A leucine in a surface loop, right beside a proline, offers a hydrophobic foothold amid the polar side chains of this site on DNA-deoxyinosine glycosylase from Eubacteriales.

Target sequence: MIYKGFLPFFDENSEILILGSFPSVISRETNFYYGNKQNRFWKVLAEAFGEPAPETIGEKQALLKNHKIALWDVVAECEITGSLDSTIKNYKVADITQVLDKANVKKIILNGGKAKEIFLKNYKYLSDSALFLPSTSPLNTRFDKTIWLNALKER

Starting minibinder, 94 residues: NAELVSEAKLAFLSVYDLARELADESEDEEAKERLAEVSRLYDAGEYLAAKILAKETLEGLGMPPELKPMVEESVELVAEAEALGFGEAEMAVR

Modelled complex:
């Protein structure tokens, strides 16, 4: 079975593109990026811009739009073998030029090592515009939010 | 009761996502096999068994201690939903 990931969330004013690898099972269930409450993404994004952490999808979308941030994943679709399968296999790479051609993206942020690996394999020529940041996963015991805060605040 | 069932499902999926991520990072093939069994149990409607196996798998992989309260709370939620008919709703299909 082929599972199609999220469409990119962006508009023509987007200046930062943040790429994960592929939606987790809980993100699929809650129908938006970084749906696990233990993930640090929304808290660090809100802190970078001095805003309260968003809770609803509408609040998350407003935070992204107000600060010119696009979200997507480096994997557009992949094969799954059950409702809980999040293994990235037999996948199609997202064509991120769909975003880059429609918005003036100045910076690409890769969230975590899997996203970095797939990005470098397919988009190495964009590396000068890319930052490879530590995963926002709660499993990352070496997470340093100042790396994310600096990357998000620096234009 | 619908809210409790939804909350229990999200609590299970939160633990499962962490176990999957950690198994993939450590390349632990035995953990990956246990998580495949978790998926099979979940698809078969065996939610408490799926939750117990997912928790055991995550603990065996060496999760950060900071996550232990969340994992314990999720076990309580799944057990509470099971007592209120989470598993019985599945049995009613037979």
């Amino acid at each position: 079975m082929i599972y199609k990931g999220f469409l990119p969330f962006f508009d023509e004013n987007s200046e930062i593109l943040i790429l994960g690898s592929f939606p987790s099972v809980i993100s699929r269930e809650t129908n938006f990026y970084y749906g696990n409450k233990q993930n640090r993404f929304w808290k660090v994004l809100a802190e970078a811009f001095g805003e309260p952490a968003p809770e609803t999808i509408g609040e998350k979308q407003a935070l992204l739009k107000n600060h010119k941030i696009a979200l997507w994943d480096v994997v557009a679709e992949c094969e799954i073998t059950g409702s809980l399968d999040s293994t990235i296999k037999n996948y199609k790479v997202a064509d991120i030029t769909q975003v880059l051609d429609k918005a003036n993206v100045k910076k690409i942020i890769l969230n975590g090592g899997k996203a970095k690996e797939i990005f470098l394999k397919n988009y190495k020529y964009l590396s000068d515009s890319a930052l490879f940041l530590p995963s926002t996963s709660p499993l990352n015991t070496r997470f340093d939010k100042t790396i994310w805060l600096n990357a998000l605040k620096e234009r | 009761n619908a809210e409790l069932v939804s909350e229990a499902k999200l609590a299970f999926l939160s633990v499962y996502d962490l176990a999957r991520e950690l198994a993939d990072e450590s390349e632990d093939e035995e953990a990956k096999e246990r998580l495949a069994e978790v998926s099979r149990l979940y698809d078969a409607g065996e939610y408490l068994a799926a939750k117990i196996l997912a928790k055991e798998t995550l603990e065996g992989l060496g999760m950060p201690p900071e996550l232990k309260p969340m994992v314990e709370e999720s076990v309580e939620l799944v057990a509470e939903a099971e007592a209120l008919g989470f598993g019985e709703a599945e049995m009613a299909v037979r």

All structures and binding outcomes here are computational predictions, and none has been measured. Substitutions are always in the binder, and the residues they contact belong to the target. Each candidate is built from, and compared with, the best design so far.

## Candidate 1

In helix 1, L10 touches the target's E29, L13 touches V25, I26 and E29, Y16 meets V25 and L84, and E21 hydrogen-bonds to S137. What do L10→M, L13→M, Y16→F and E21→K do?

Predicted affinity is far lower, with no reliable binding pose. Removing the tyrosine hydroxyl and reversing a charge may cost hydrogen bonds.

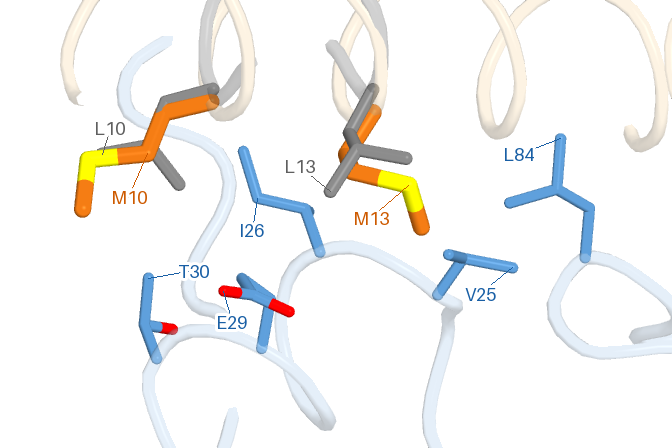
L10→M and L13→M are overlaid on the earlier pose, with old side chains gray, new ones orange and target residues, including I26 and E29, blue. In every panel, a dashed line is a polar contact in that particular model; the discussion ignores those that don't recur across predictions.

## Candidate 2

Binder S14 grazes I26 and N36, D43 in helix 2 hydrogen-bonds to S83, and loop residue E88 has no stable contact. How do S14→T, D43→E and E88→S fare?

They are predicted to be neutral and are not kept. The longer E43 preserves the hydrogen bond, and T14 still only brushes the target.

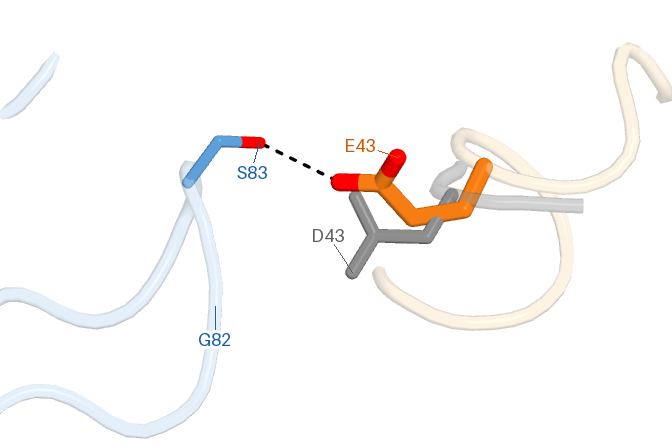
D43→E is shown beside target G82 and S83.

## Candidate 3

Binder L10 and L13 share E29, L18 rests on P138 and L139, and Y42 touches L84. What follows from L10→I, L13→P, L18→F and Y42→F?

This is expected to be a far weaker binder, and its placement is uncertain. Proline, which disrupts helices, is a plausible but unisolated cause.

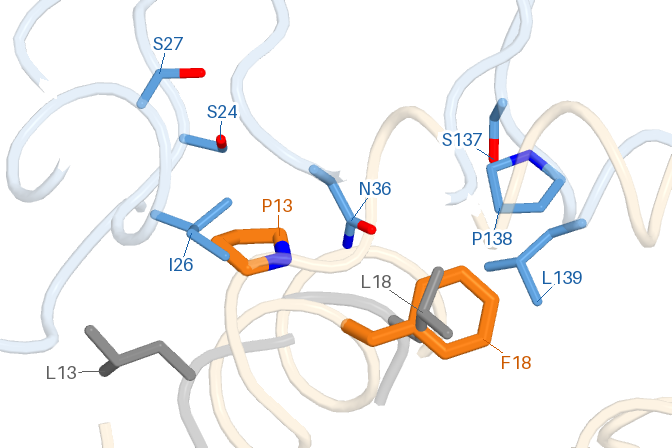
L13→P and L18→F are overlaid on the earlier pose near target I26, P138 and L139.

## Candidate 4

Along helix 1, L10 meets E29, S14 skims N36, Y16 bonds to the L84 backbone and E21 bonds to S137. What about L10→M, S14→D, Y16→Q and E21→R?

The candidate scores far below the start, without a dependable pose. The altered charges may suit this largely uncharged surface poorly.

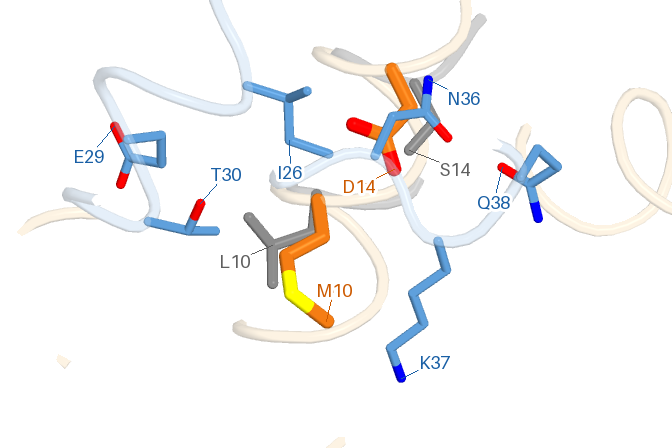
L10→M and S14→D are overlaid on the earlier pose near target E29 and N36.

## Candidate 5

Binder L13 and Y16 both cover V25, while E21 lies against L139. Do L13→R, Y16→E and E21→Q help or hurt?

They are expected to hurt greatly, and no trustworthy complex emerges. Placing charges against hydrophobic side chains is probably costly.

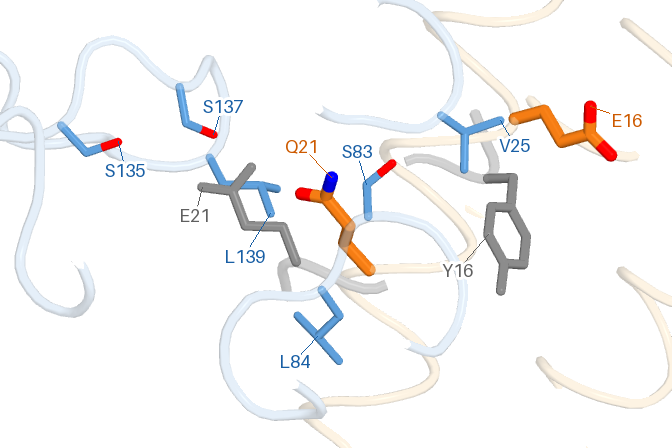
E21→Q and Y16→E appear with target V25, L84, S137 and L139.

## Candidate 6

Binder L13 contacts V25 and I26, R20 grazes S86 and T87, D43 bonds to S83, and loop residue P64 touches L139 and T141. How do L13→K, R20→H, D43→T and P64→Y compare?

They are predicted to be strongly deleterious, leaving the pose unresolved. Two separate hydrophobic contacts may be disturbed at once.

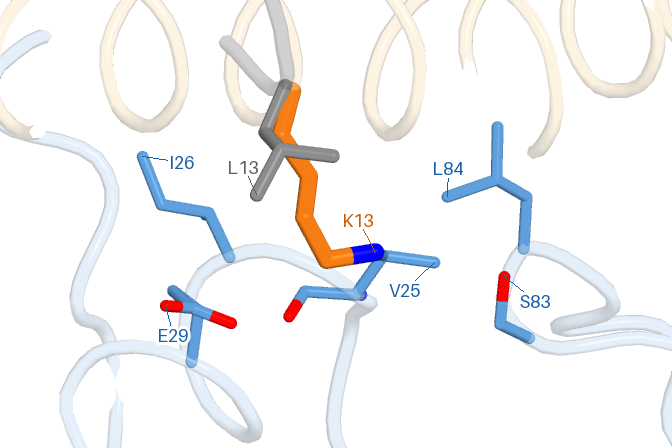
L13→K is overlaid on the earlier pose near target V25, I26 and E29.

## Candidate 7

Binder D17 hydrogen-bonds to S24 and the backbone of V25 and I26. L18 and E21 touch L139, and S39 skims L84. What happens with D17→K, L18→A, E21→K and S39→T?

Predicted affinity is much lower, with no convincing placement. Lysine cannot accept hydrogen bonds as aspartate does, and alanine offers little packing, so both may contribute.

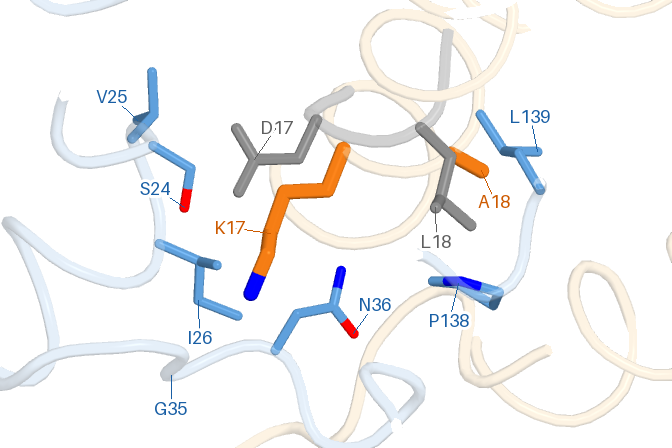
D17→K and L18→A are overlaid on the earlier pose near target S24, V25 and P138.

## Candidate 8

Binder K9 forms a salt bridge with E29, D17 bonds to S24, and L67 in helix 4 rests on P138. What do K9→Y, D17→L and L67→E bring?

A much weaker binder is expected, and its pose is unreliable. The likely mismatch runs both ways, as polar contacts lose their charges and a hydrophobic contact acquires one.

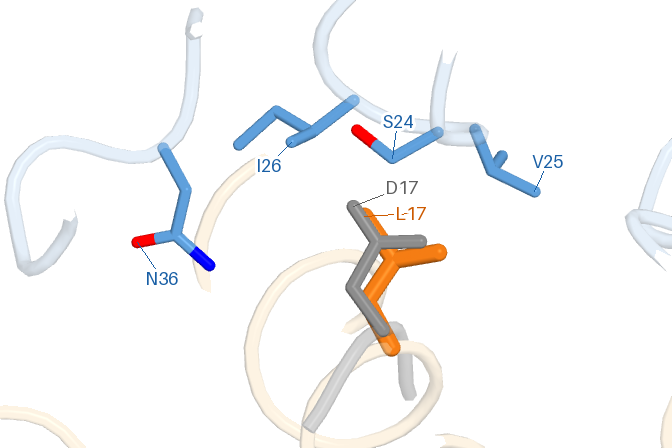
D17→L is overlaid on the earlier pose near target S24, V25 and I26.

## Candidate 9

Binder L10 touches E29 and S14 grazes I26 and N36, while L58 in helix 3 and V93 near the C-terminus lack stable contacts. How do L10→I, S14→T, L58→F and V93→L fare?

Together they score above the start, and all are carried forward. I10 lies against I26, the T14 backbone hydrogen-bonds to N36, and F58 reaches L139. Added hydrophobic contact may explain the gain, though no substitution is isolated.

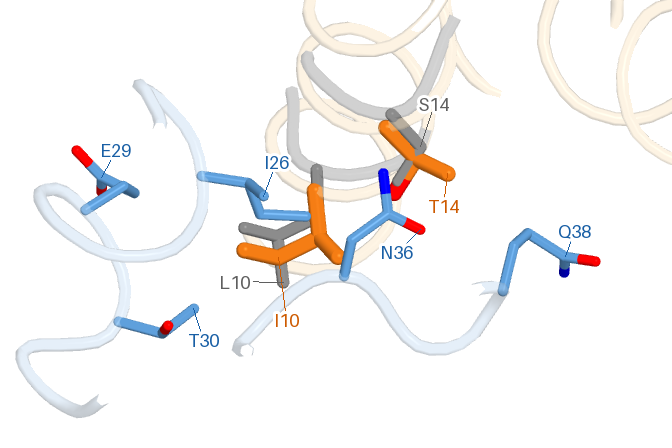
L10→I and S14→T are shown with target I26, E29 and N36.

## Candidate 10

In helix 4, E66 brushes T141 while L67 contacts Q38 and P138. What is the effect of E66→K and L67→H?

The pair is expected to hurt. K66 sits near the target's R40, suggesting repulsion, and H67 makes only glancing contact. The binder also loses T14's bond to N36 and M70's contact with Q38.

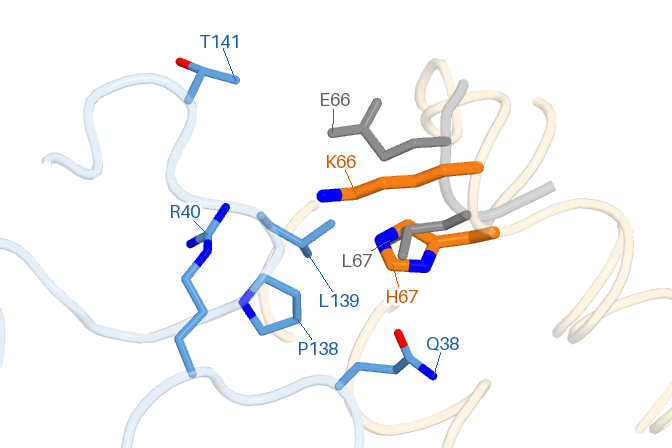
L67→H and E66→K appear with target Q38, R40 and P138.

## Candidate 11

Binder I10 touches I26, T14 bonds to N36, and Y16 and S39 both meet L84. Where do I10→E, T14→S, Y16→L and S39→E lead?

Predicted affinity is far lower, and no pose is credible. Glutamates facing the target's hydrophobic I26 and L84 could be responsible.

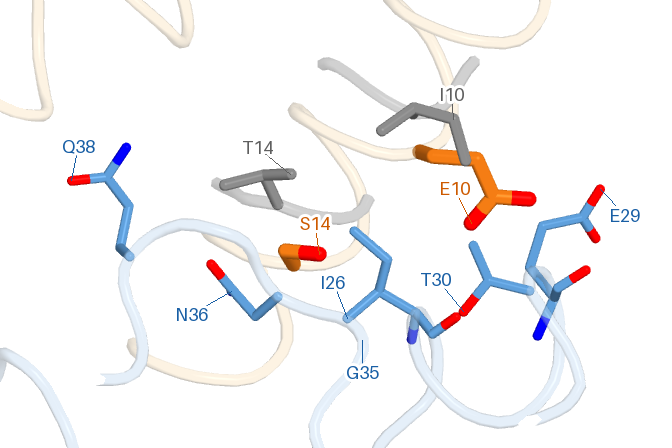
I10→E and T14→S are overlaid on the earlier pose near target I26, E29 and N36.

## Candidate 12

Binder L18 rests on P138, whereas A36 in helix 2 and K51 in helix 3 have no lasting target contact. What about L18→M, A36→E and K51→V?

The set is predicted to be beneficial and is kept. M18 stays on P138, and the other two still lack target partners. Elsewhere, binder L93 reaches L84 and R94 bonds to the R28 backbone, while the hydrogen bonds from T14 and D43 disappear. These contacts do not clearly explain the gain.

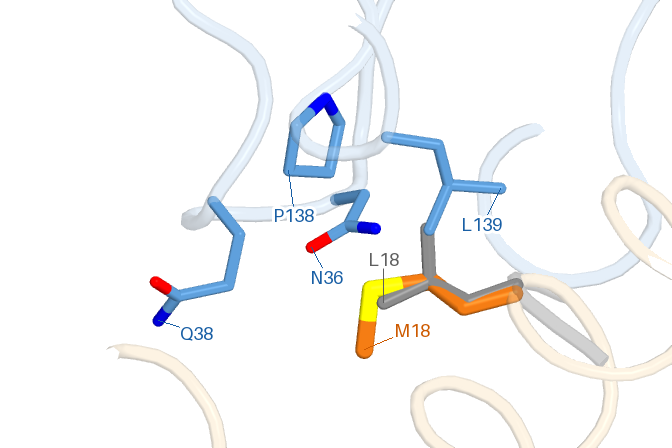
L18→M is shown with target Q38, P138 and L139.

## Candidate 13

Binder R20 now hydrogen-bonds to T87, and S39 touches L84. What do R20→Y and S39→Y change?

Predicted affinity is about the same, and neither is retained. Y20 bonds to D85, while Y39 bonds to S83 and touches L84. Losing the contacts made by binder L93 and R94 may offset these additions.

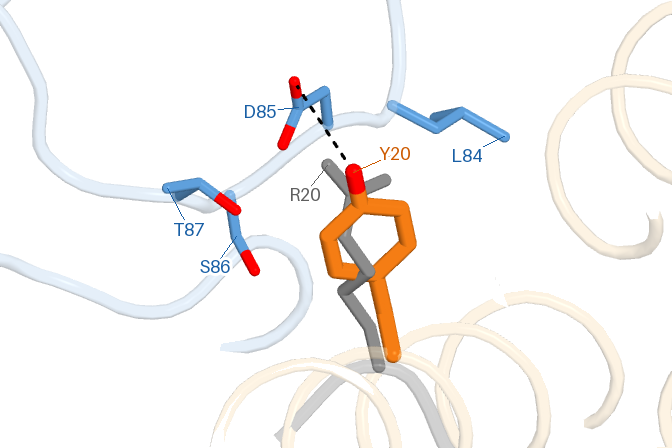
R20→Y appears with target D85, S86 and T87.

## Candidate 14

In the binder's loops, P64 lies against L139 and T141, and L93 against L84. How do P64→N and L93→F compare?

They score far below the best design so far. F93 still meets L84, but N64 keeps only T141, and binder R94 loses its hydrogen bond. Proline's rigidity and its fit against L139 may both matter.

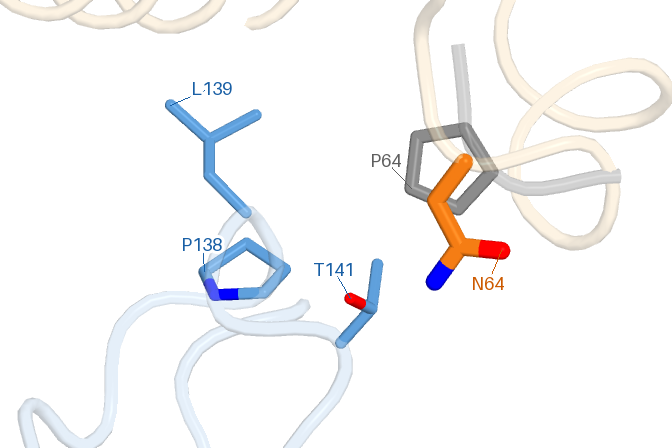
P64→N is shown with target P138, L139 and T141.

## Candidate 15

In helix 1, F12 touches L84, and L13 touches I26 and E29. What results from F12→G and L13→Q?

They are expected to hurt badly, with no reliable pose. Both remove hydrophobic surface, and glycine may also loosen the helix.

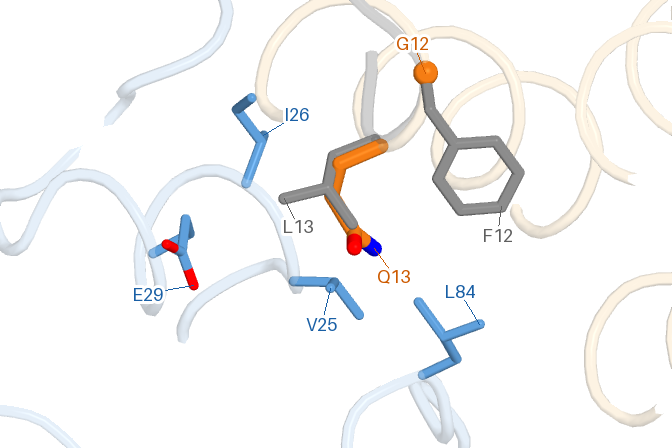
L13→Q and F12→G are overlaid on the earlier pose near target I26, E29 and L84.

## Candidate 16

Binder I10 now only skims I26, E29 and T30. F12 meets L84, D17 bonds to S24, and P64 touches L139 and T141. What about I10→R, F12→W, D17→I and P64→H?

The combination is predicted to be strongly deleterious and cannot be placed with confidence. Losing aspartate's hydrogen bonding is again a suspect, though D17 never changes alone.

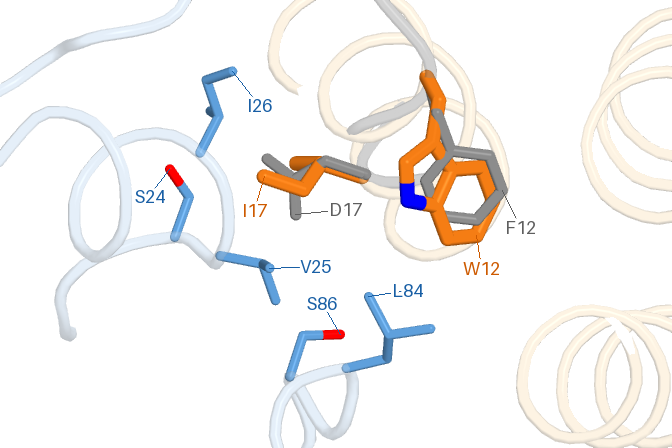
D17→I and F12→W are overlaid on the earlier pose near target S24 and L84.

## Candidate 17

Binder Y16 lies against L84 and bonds to its backbone, while M70 in helix 4 touches Q38. How do Y16→L and M70→F fare?

Predicted affinity is far higher, and both are kept. F70 rests on Q38, while L16 has no stable target contact. Binder T14 gains I26, D17 bonds to S83 and D24 meets L84, whereas K9 loses its salt bridge, F12 leaves L84 and L13 leaves I26.

The smaller residue at 16 may let helix 1 settle differently, or the ring at 70 may suit Q38's flat amide. Y16→L also occurs in candidate 11, so a poor combination need not condemn each member.

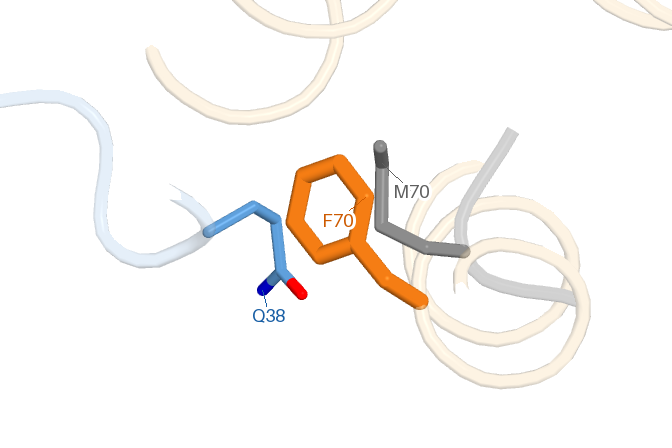
M70→F is shown beside target Q38.

## The resulting design

Candidate 17 is the overall best, with a confidently modelled interface and predicted affinity far higher than the start's. It carries L10→I, S14→T, Y16→L, L18→M, A36→E, K51→V, L58→F, M70→F and V93→L.

Final sequence: NAELVSEAKIAFLTVLDMARELADESEDEEAKERLEEVSRLYDAGEYLAAVILAKETFEGLGMPPELKPFVEESVELVAEAEALGFGEAEMALR

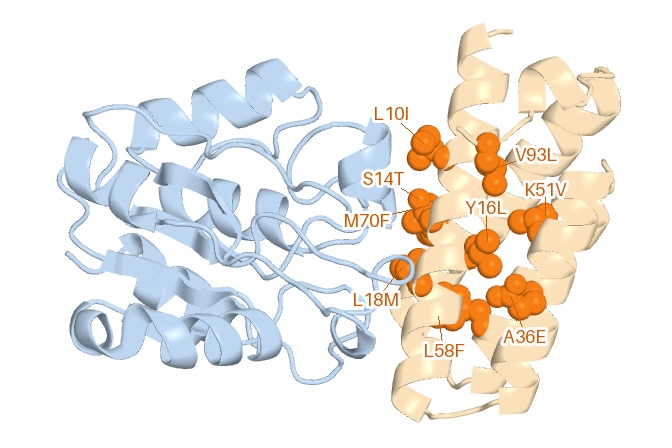
The whole complex shows the target in pale blue and the binder in pale orange, with side chains that differ from the start as orange spheres.

## What this target wants

The predictions favor hydrophobic side chains around the target's P138, L139 and Q38, supplied by binder M18, F58, P64, L67 and F70. Beside them, an acidic residue at binder position 66 pairs with the target's R40.

On helix 1, they favor aliphatic I10 and L13 against the target's E29, and compact T14 against I26. Farther along, acidic side chains combine packing with hydrogen bonding: binder D17 meets V25 and S83, E21 meets L84 and L139, and D24 meets L84 and S86.

The predictions argue against replacing binder L13, D17, E21 or P64, putting proline or glycine in helix 1, or bringing a positive charge near the target's R40. Each warning is an inference from substitutions made in combination.